Mutating an antibody Fv against a Stenotrophomonas DUF3304 protein

The binder covered a patch of strands and neighbouring loops where aromatic side chains lay among charged ones. This surface belonged to a DUF3304 domain-containing protein from Stenotrophomonas. All structures and binding effects here were predicted by a model and are not experimental findings.

Target sequence: MSLTIGVANYSDDGLGTVFINDAWAGAMRARASGNAATCCVTLPRLWHPGLKVTVVYRTSSMFLKDPSSYVERDVPVARYRPFLDGFIYFMYFPDDQVRVVATPYFPGYPKFQYDIEFASRERDQERVTKFLLQTLPKEVHE

Starting Fv: VH: DVQLQESGPSLVKPSQTLSLTCSVTGDSVSNTGYSWIRKFPGNRLEYMGYVFPDDLKYYNPSLKSRISITRDTSKNQYYLDLNSVTTEDTATYYCANRRLDYWGQGTLVTVSA VL: DIVLTQSPATLSVTPGNSVSLSCRASQSVSDKLHWYQQKSHESPRLLIKYATTRESGIPSRFSGSGSGTDFTLSINSVETEDFGMYFCQQSRPRDRTFGGGTKLEIK

Here is the predicted structure of the unmutated complex.
């Protein structure tokens, strides 16, 4: 299934560039979210244990320290039920923490199980961040 | 479908710069990363490097002082420049995406006086 | 640098028999080990990604196993179209290296 790419930045640092499986997702300012103009990331219709994507990204802080730097990591995709069409989200958190979800829903829809709409409200962002980091599978550090 | 096509000279003299072009159709070079790989006589493959959008690059350390990989988004092309070549740089050169799941057909470059 | 050592260098087989090709990494690459086939006058073709995942369109007689440093490509009941070169390739960030290859040839 071919998924539209989204980015959600739950940190105070900017994301200068983001890629999921080498597909460019663009940039995302601090404390903001949105969908990339570019298509797409392909995932299997049926989720399986060990399903992961490779992310490549660079924060504003990383760029200022070393303009040639970037991070490449494997990130598990959170378990999903089969769907035909939807989104894959790169989620960035404080302390260089990363999560990835695939979902048929737009952020802010009642069925969007990760409550991403709260990312835009400062007061709720800590609560949403704590919830998401506790429920979503951690990135793999090599 | 994405297609890759290598082009450039088939013969280069020692000490010159080897310059190759990869033409991309069916996708934009602004959307993902692309690689150069070469195959020596005797069937040994060497990963040379890649370029991403926003100047994210990797060069094989054995080539770092001689290699440059660049792109031109207006022509939808990316390039290999390899300086100060010797006969040991004689190989078939391939362009491919960074994940190496699609490749060009390759071009043989001979370095000879 | 991560060195990939493939063995044997040449493997002669009668069609219908099964074979196993070895790739050993000088340090752990986790599951970031991929297998390619290259026939004469063709570009390399991805067979197996991430040690065990068969690429779309690859026949089921090809399978991969292993993790860390020791990896195997198995071809069950070799067909005449399978002869050629086989390479392993690792993609541990940021390094990208190939093994020296195994030539699969008719006995």
């Amino acid at each position: 299934m071919s998924l539209t790419i989204g980015v959600a930045n739950y940190s105070d640092d900017g994301l200068g560039t983001v890629f999921i499986n080498d597909a460019w997702a663009g940039a995302m300012r601090a404390r903001a979210s949105g969908n990339a103009a570019t298509c797409c990331v392909t995932l299997p219709r049926l989720w399986h244990p060990g399903l992961k994507v490779t992310v490549v990204y660079r924060t504003s802080s990383m760029f200022l320290k070393d303009p040639s730097s970037y991070v490449e990591r494997d990130v598990p995709v959170a378990r999903y039920r089969p769907f035909l069409d939807g989104f894959i989200y790169f989620m960035y958190f404080p302390d260089d923490q990363v999560r990835v979800v695939a979902t048929p829903y737009f952020p802010g829809y009642p069925k969007f199980q990760y409550d991403i709409e709260f990312a835009s409200r400062e007061r709720d962002q800590e609560r949403v961040t704590k919830f998401l980091l506790q429920t979503l599978p951690k990135e793999v550090h090599e | 479908d994405v297609q890759l096509q290598e082009s450039g000279p088939s013969l280069v003299k020692p000490s010159q710069t080897l310059s190759l072009t990869c033409s991309v159709t069916g996708d934009s070079v602004s959307n993902t990363g692309y690689s150069w790989i070469r195959k020596f006589p005797g069937n040994r493959l060497e990963y040379m490097g890649y370029v991403f959008p926003d100047d994210l690059k990797y060069y094989n350390p054995s080539l770092k002082s001689r290699i440059s990989i660049t792109r031109d988004t207006s022509k939808n092309q990316y390039y290999l420049d390899l300086n100060s070549v010797t006969t040991e740089d004689t190989a078939t050169y391939y362009c491919a995406n960074r994940r190496l799941d699609y490749w060009g057909q390759g071009t043989l470059v001979t370095v000879s006086a | 640098d991560i060195v990939l050592t493939q063995s044997p260098a040449t493997l002669s087989v009668t069609p219908g028999n099964s074979v196993s090709l070895s790739c050993r990494a000088s340090q752990s690459v986790s599951d970031k080990l991929h297998w390619y086939q290259q026939k004469s006058h063709e570009s390399p073709r991805l067979l197996i990604k991430y040690a065990t995942t068969r690429e779309s369109g690859i026949p089921s007689r090809f399978s991969g196993s292993g993790s860390g440093t020791d990896f195997t490509l198995s071809i069950n009941s070799v067909e005449t179209e399978d002869f050629g070169m086989y390479f392993c390739q690792q993609s541990r960030p940021r390094d990208r290296t190939f093994g020296g290859g195994t030539k699969l040839e008719i006995k």

Numbering runs sequentially along each chain. Binder residues carry VH or VL, and unprefixed residues are the target's. At the start, VH CDR-H1 and CDR-H2 faced F19, D22, W24 and Y70, while CDR-H3 and the VL loops met the charges of D22, K52, E72 and D74. Each round mutated the incumbent, the best design so far.

With VH T32N and VL R94K, the complex was predicted to form far less readily. VH T32, in CDR-H1, had hydrogen-bonded to the D22 backbone, and VL R94, in CDR-L3, had lain against Y70 and bonded to its backbone. The variant could not be placed reliably, leaving its contacts unknown and neither mutation singled out.

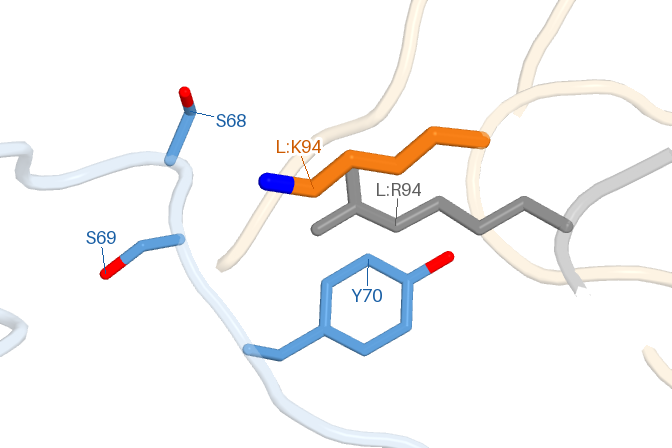
VL R94K near S68, S69 and Y70, with the old side chain gray, the new one orange and target residues blue. Each close-up shows one of several predicted models, with close polar atoms joined by dashes; the description keeps to bonds found in a majority of the models.

Per the model, VH T32H with VH R99S moved binding sharply downward. No dependable arrangement emerged. A rigid imidazole may have been unable to replace the threonine's bond to D22, and serine was probably too short to rest on N21 and D22 as the CDR-H3 arginine had.

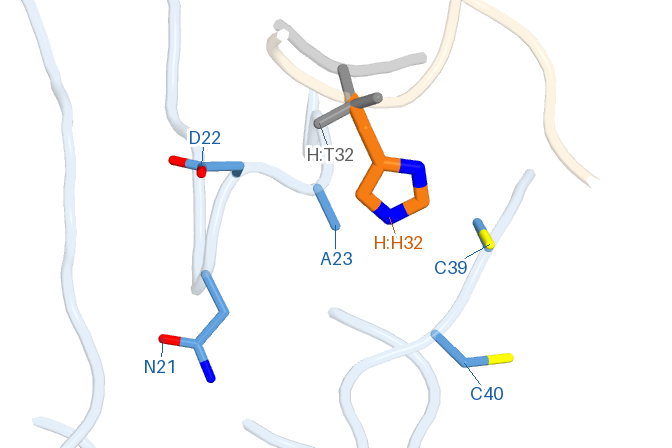
VH T32H near N21, D22, A23, C39 and C40.

VH Y50V with VL R94Y came out far behind the incumbent in predicted binding. Both original residues had hydrogen-bonded to Y70, one from CDR-H2 and one from CDR-L3. Valine has no hydroxyl and tyrosine lacks arginine's flexible, charged arm, so Y70 may have lost both partners, though the variant's position was uncertain.

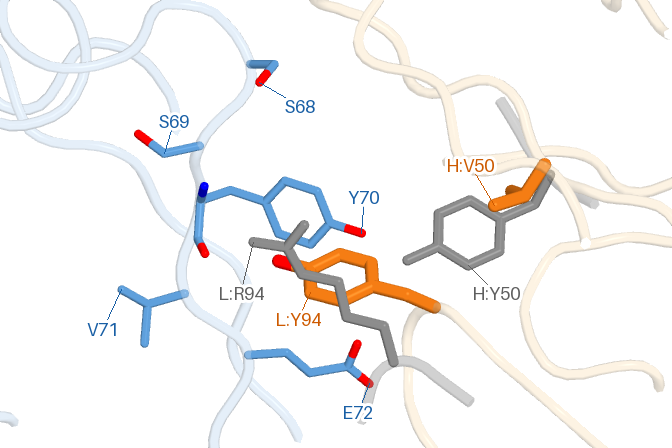
VL R94Y and VH Y50V laid onto the earlier design's pose, near S69, Y70 and E72.

VH F52L with VH R99S seemed to hurt modelled binding badly. The CDR-H2 phenylalanine had spread across F19, D22 and V56, an area that leucine would struggle to cover, and serine again removed the long side chain beside N21 and D22. Without a trustworthy structure, both explanations remained inferences.

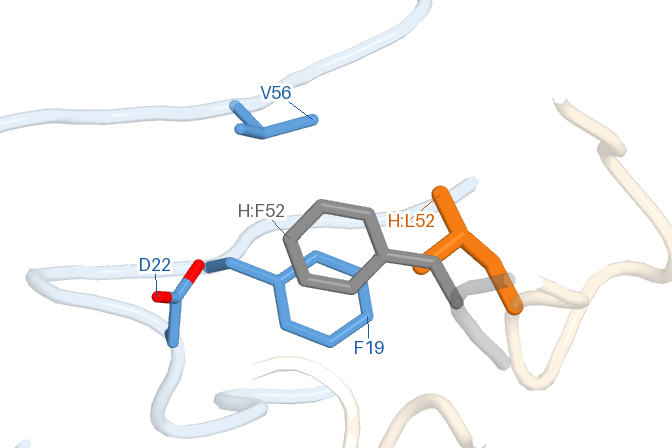
VH F52L near F19, D22 and V56.

After VH P53A and VH D55G, predicted recognition of the target deteriorated. The proline had sat against F19, whereas alanine only grazed F19, D22 and W24. VH position 55 made no lasting contact in either form. VH F52 and VH D54 found new aromatic neighbours, but VH N31 lost its backbone bond to W24. Replacing a proline and adding a glycine may have loosened CDR-H2.

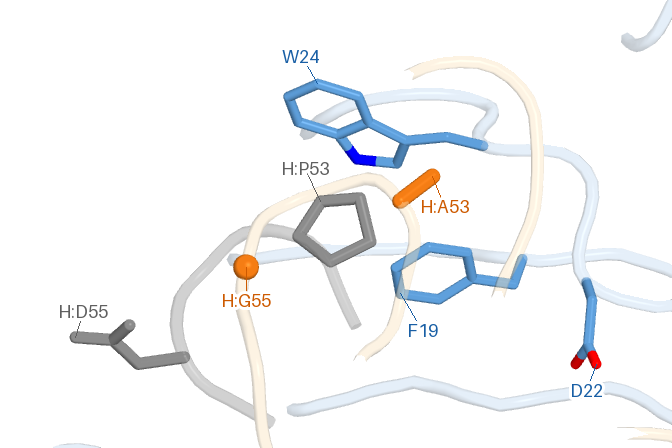
VH P53A and VH D55G with F19, D22 and W24.

Against VH T32M with VL P93G, the incumbent was predicted to be the better binder. Methionine lay against D22 and A23 but gave up the threonine's hydrogen bond. In CDR-L3, glycine kept little of the proline's contact with E72, and neighbouring VL R94 lost its bond to the Y70 backbone. A new bond from VH N31 to the C39 backbone apparently did not compensate.

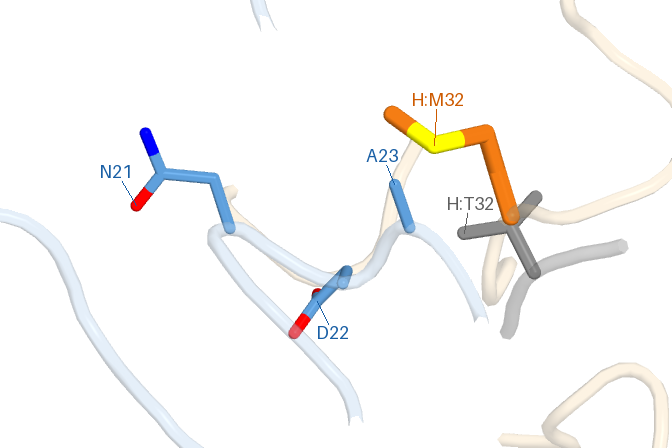
VH T32M near N21, D22 and A23.

The complex was expected to form much less readily with VH D54S and VH R98Q. VH D54 had hydrogen-bonded to T17 and, through its backbone, to R58. VH R98, in CDR-H3, had formed salt bridges with D22 and E72, which neutral glutamine cannot do. That loss was a plausible cause, but the model found no convincing placement.

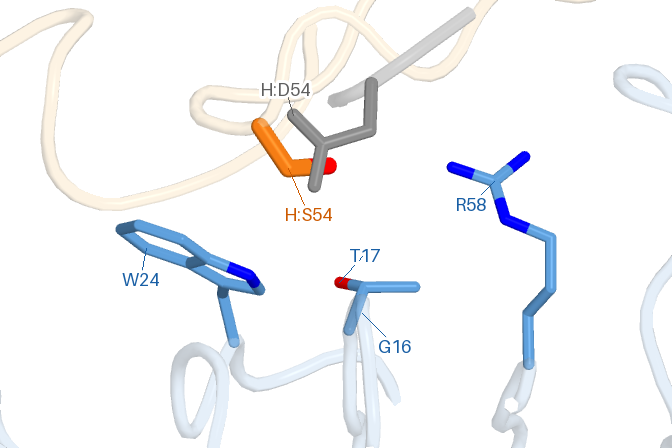
VH D54S near G16, T17, W24 and R58.

Modelled binding moved upward after VH N31P and VL R94K. Proline kept the backbone hydrogen bond with W24 and added packing against it, while lysine preserved both of arginine's interactions with Y70. VH S30 gained a bond to the C39 backbone, and VH D54 replaced VH L56 against F19. Proline's nonpolar ring probably suited the tryptophan, although its effect was not isolated. Lysine's acceptance here also cast suspicion on VH T32N in the first round. This variant became the incumbent, and both mutations were carried forward.

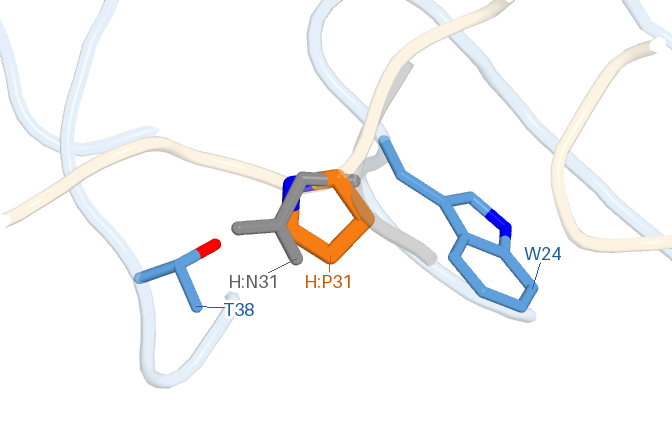
VH N31P near W24 and T38.

VH L56A with VH Y58R finished well behind the new incumbent in the prediction. In CDR-H2, the leucine had rested on Y70 and the tyrosine had brushed it. The new contacts could not be established, but alanine would remove nonpolar cover, and arginine would bring a positive charge toward a region already holding the target's R58.

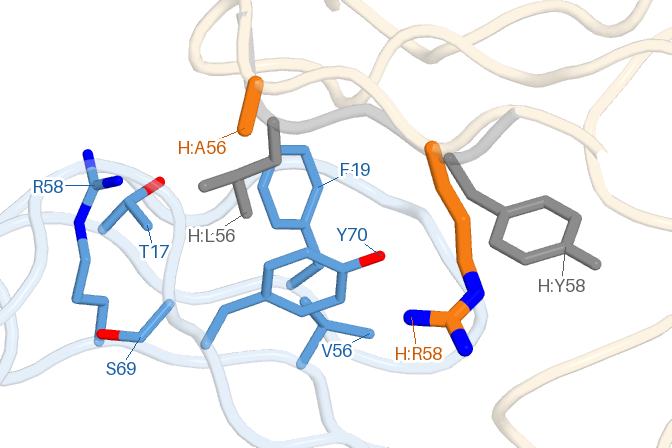
VH L56A and VH Y58R laid onto the earlier design's pose, near F19, V56, R58 and Y70.

VH F52L with VL R92E appeared very damaging to predicted binding. Leucine still reached D22 and V56 but lost F19, and VH P31 came away from W24, despite new contacts elsewhere. VL position 92 had no stable target contact before or after, though its charge reversal could have acted indirectly. Together with the earlier leucine variant, this suggested that F19 needed the larger aromatic ring.

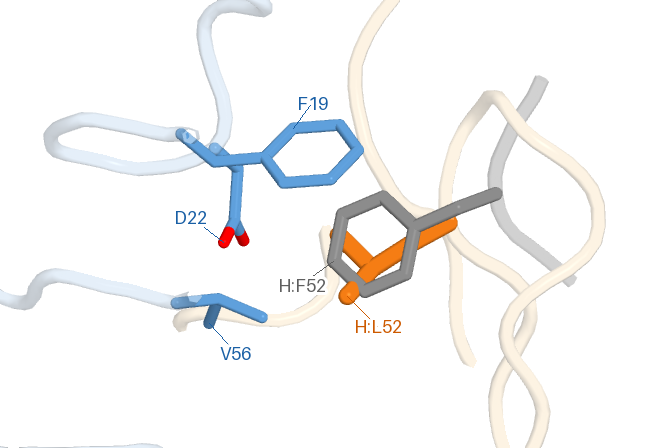
VH F52L beside F19, D22 and V56.

With VH P31N and VH D54N, modelled recognition declined. Restoring asparagine at VH position 31 kept the backbone bond to W24 but removed the packing. VH N54 held on to T17 yet lost the aspartate's contacts with F19 and W24, and VH S30 lost its bond to C39. Both mutations thinned the cover on W24, which may explain the decline.

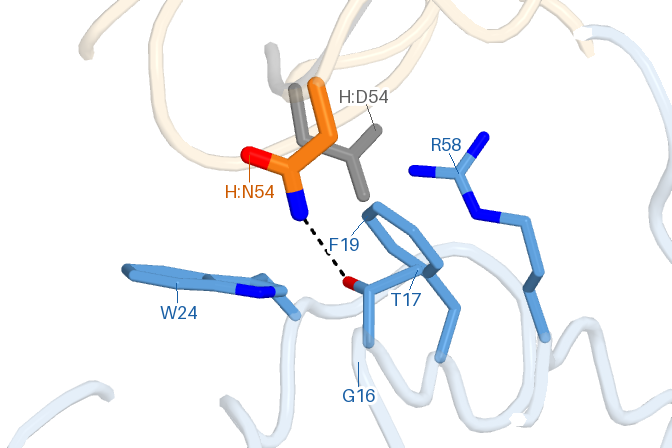
VH D54N near T17, F19, W24 and R58.

The incumbent was computed to bind far better than a variant with VH D54E and VH R98L. Glutamate kept the charge but may have been too long for aspartate's niche among T17, F19 and W24. Leucine could not form arginine's salt bridges with D22 and E72. The binding geometry was left unresolved, so either mutation could have been responsible.

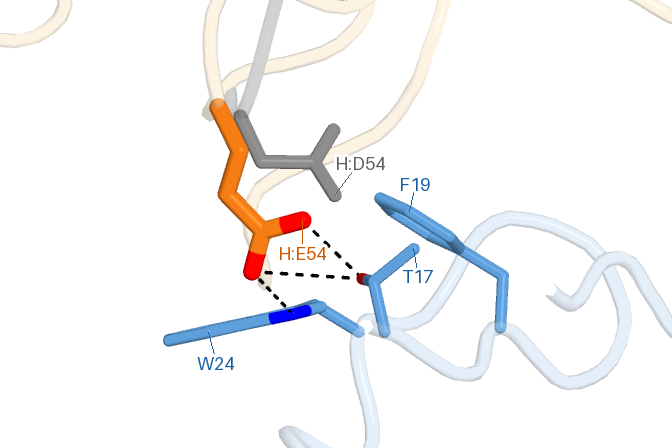
VH D54E near T17, F19 and W24.

Given VH P53A and VL P93G, the predicted complex formed less readily. Alanine only skimmed F19 and W24, where proline had packed, and glycine no longer held E72. VH P31 also lost its hold on W24. New polar contacts from VL K32 to E139 and VL Y50 to D74 seemingly did not repay the missing proline rings.

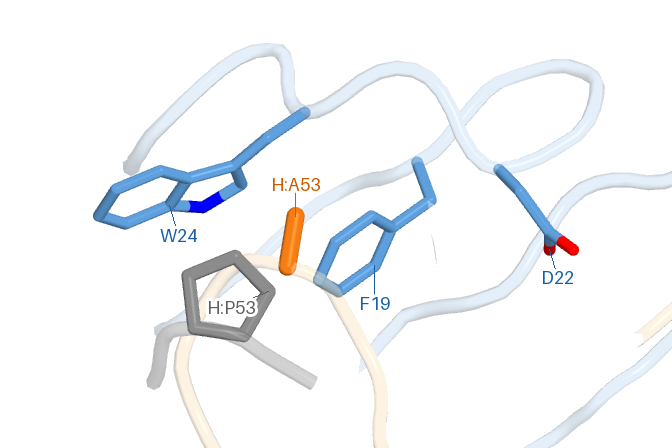
VH P53A near F19, D22 and W24.

According to the model, VH F52E with VH R99H sent binding steeply downward. No credible structure resulted. Glutamate would put a negative charge beside D22 and against nonpolar F19 and V56, while histidine would offer N21 and D22 a shorter, mostly neutral side chain.

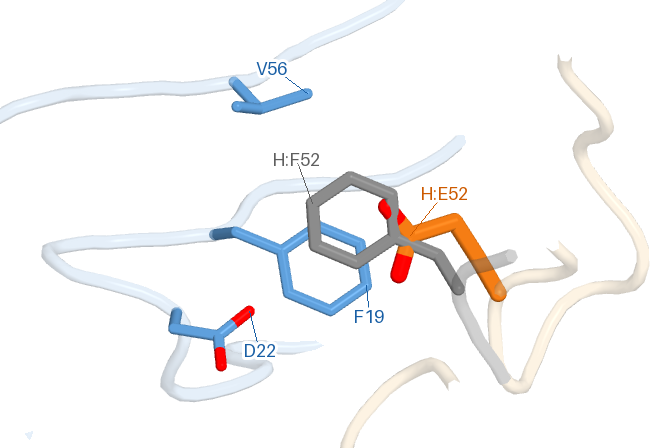
VH F52E near F19, D22 and V56.

VH G33A with VH D101E came out ahead of the incumbent in predicted binding. VH position 33, in CDR-H1, only grazed D22 before and after, and VH position 101, in CDR-H3, made no persistent target contact. VH K57 gained a backbone hydrogen bond to Y70, while VH P31 lost its bond to W24. These contacts did not clearly explain the gain, though alanine may have steadied its loop. Both mutations were carried forward in the new incumbent.

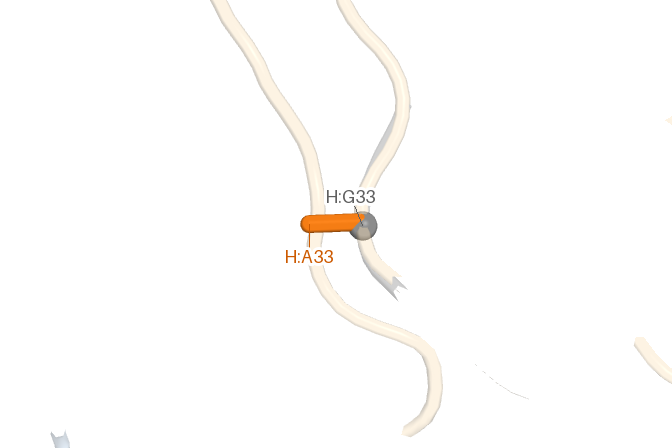
VH G33A, with no target residue close enough to be drawn.

VH S30R with VH P31F looked severely harmful to modelled binding. Arginine traded serine's faint contact with C39 for one with W24. Phenylalanine restored the backbone bond to W24 but packed against T38 instead of the tryptophan. VH K57 lost its bond to Y70, and VL K32 its salt bridge with E142. The added bulk in CDR-H1 may have shifted the whole Fv.

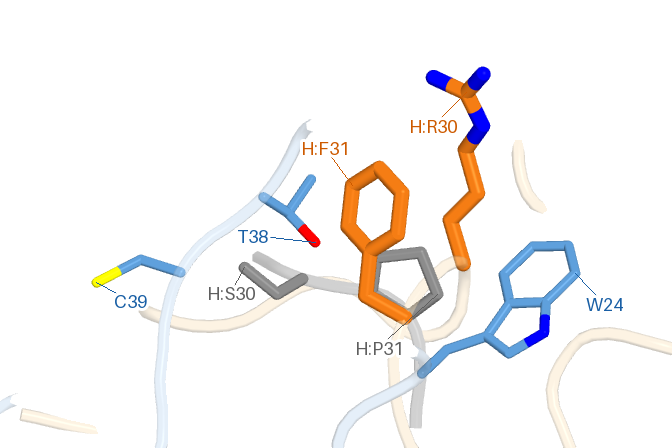
VH P31F and VH S30R near W24, T38 and C39.

The best design overall carried VH N31P, VH G33A, VH D101E and VL R94K. It was predicted to bind far better than the starting Fv, with a confidently modelled interface.

Final Fv: VH: DVQLQESGPSLVKPSQTLSLTCSVTGDSVSPTAYSWIRKFPGNRLEYMGYVFPDDLKYYNPSLKSRISITRDTSKNQYYLDLNSVTTEDTATYYCANRRLEYWGQGTLVTVSA VL: DIVLTQSPATLSVTPGNSVSLSCRASQSVSDKLHWYQQKSHESPRLLIKYATTRESGIPSRFSGSGSGTDFTLSINSVETEDFGMYFCQQSRPKDRTFGGGTKLEIK

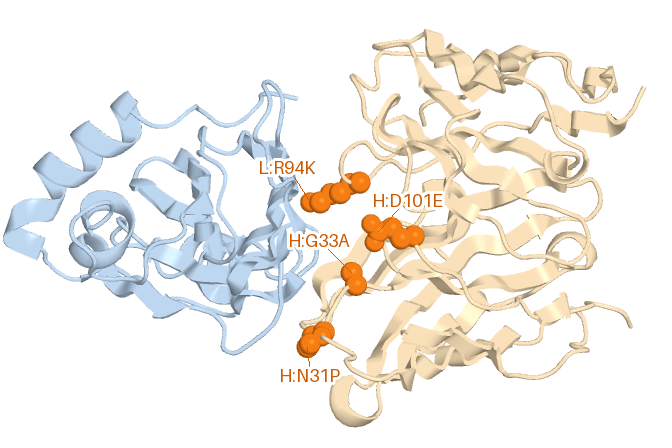
The whole final complex, with the target pale blue, the binder pale orange and side chains that differ from the start as orange spheres.

Because mutations came in pairs, the preferences at single positions remained inferences. Around F19 and W24, the predictions favored close packing: an aromatic ring at VH 52, prolines at VH 31 and VH 53, and an aspartate at VH 54 that also bonded to T17. Packing on W24 tracked the outcomes better than the backbone bond to it did. At D22, they favored a small hydrogen-bonding threonine at VH 32 and arginines at VH 98 and VH 99, with VH R98 also bridging to E72.

Around Y70 and E72, the favored arrangement was tyrosine at VH 50, leucine at VH 56, proline at VL 93 and a long basic side chain at VL 94. The salt bridges from VL R96 to E72, VL D31 to K52, and VL K32 to D74 and E142 were present at both start and finish, but those binder residues were never mutated. The predictions argued against removing the interface prolines, shrinking or charging VH F52, neutralizing the CDR-H3 arginines, and crowding VH positions 30 to 32 with large side chains.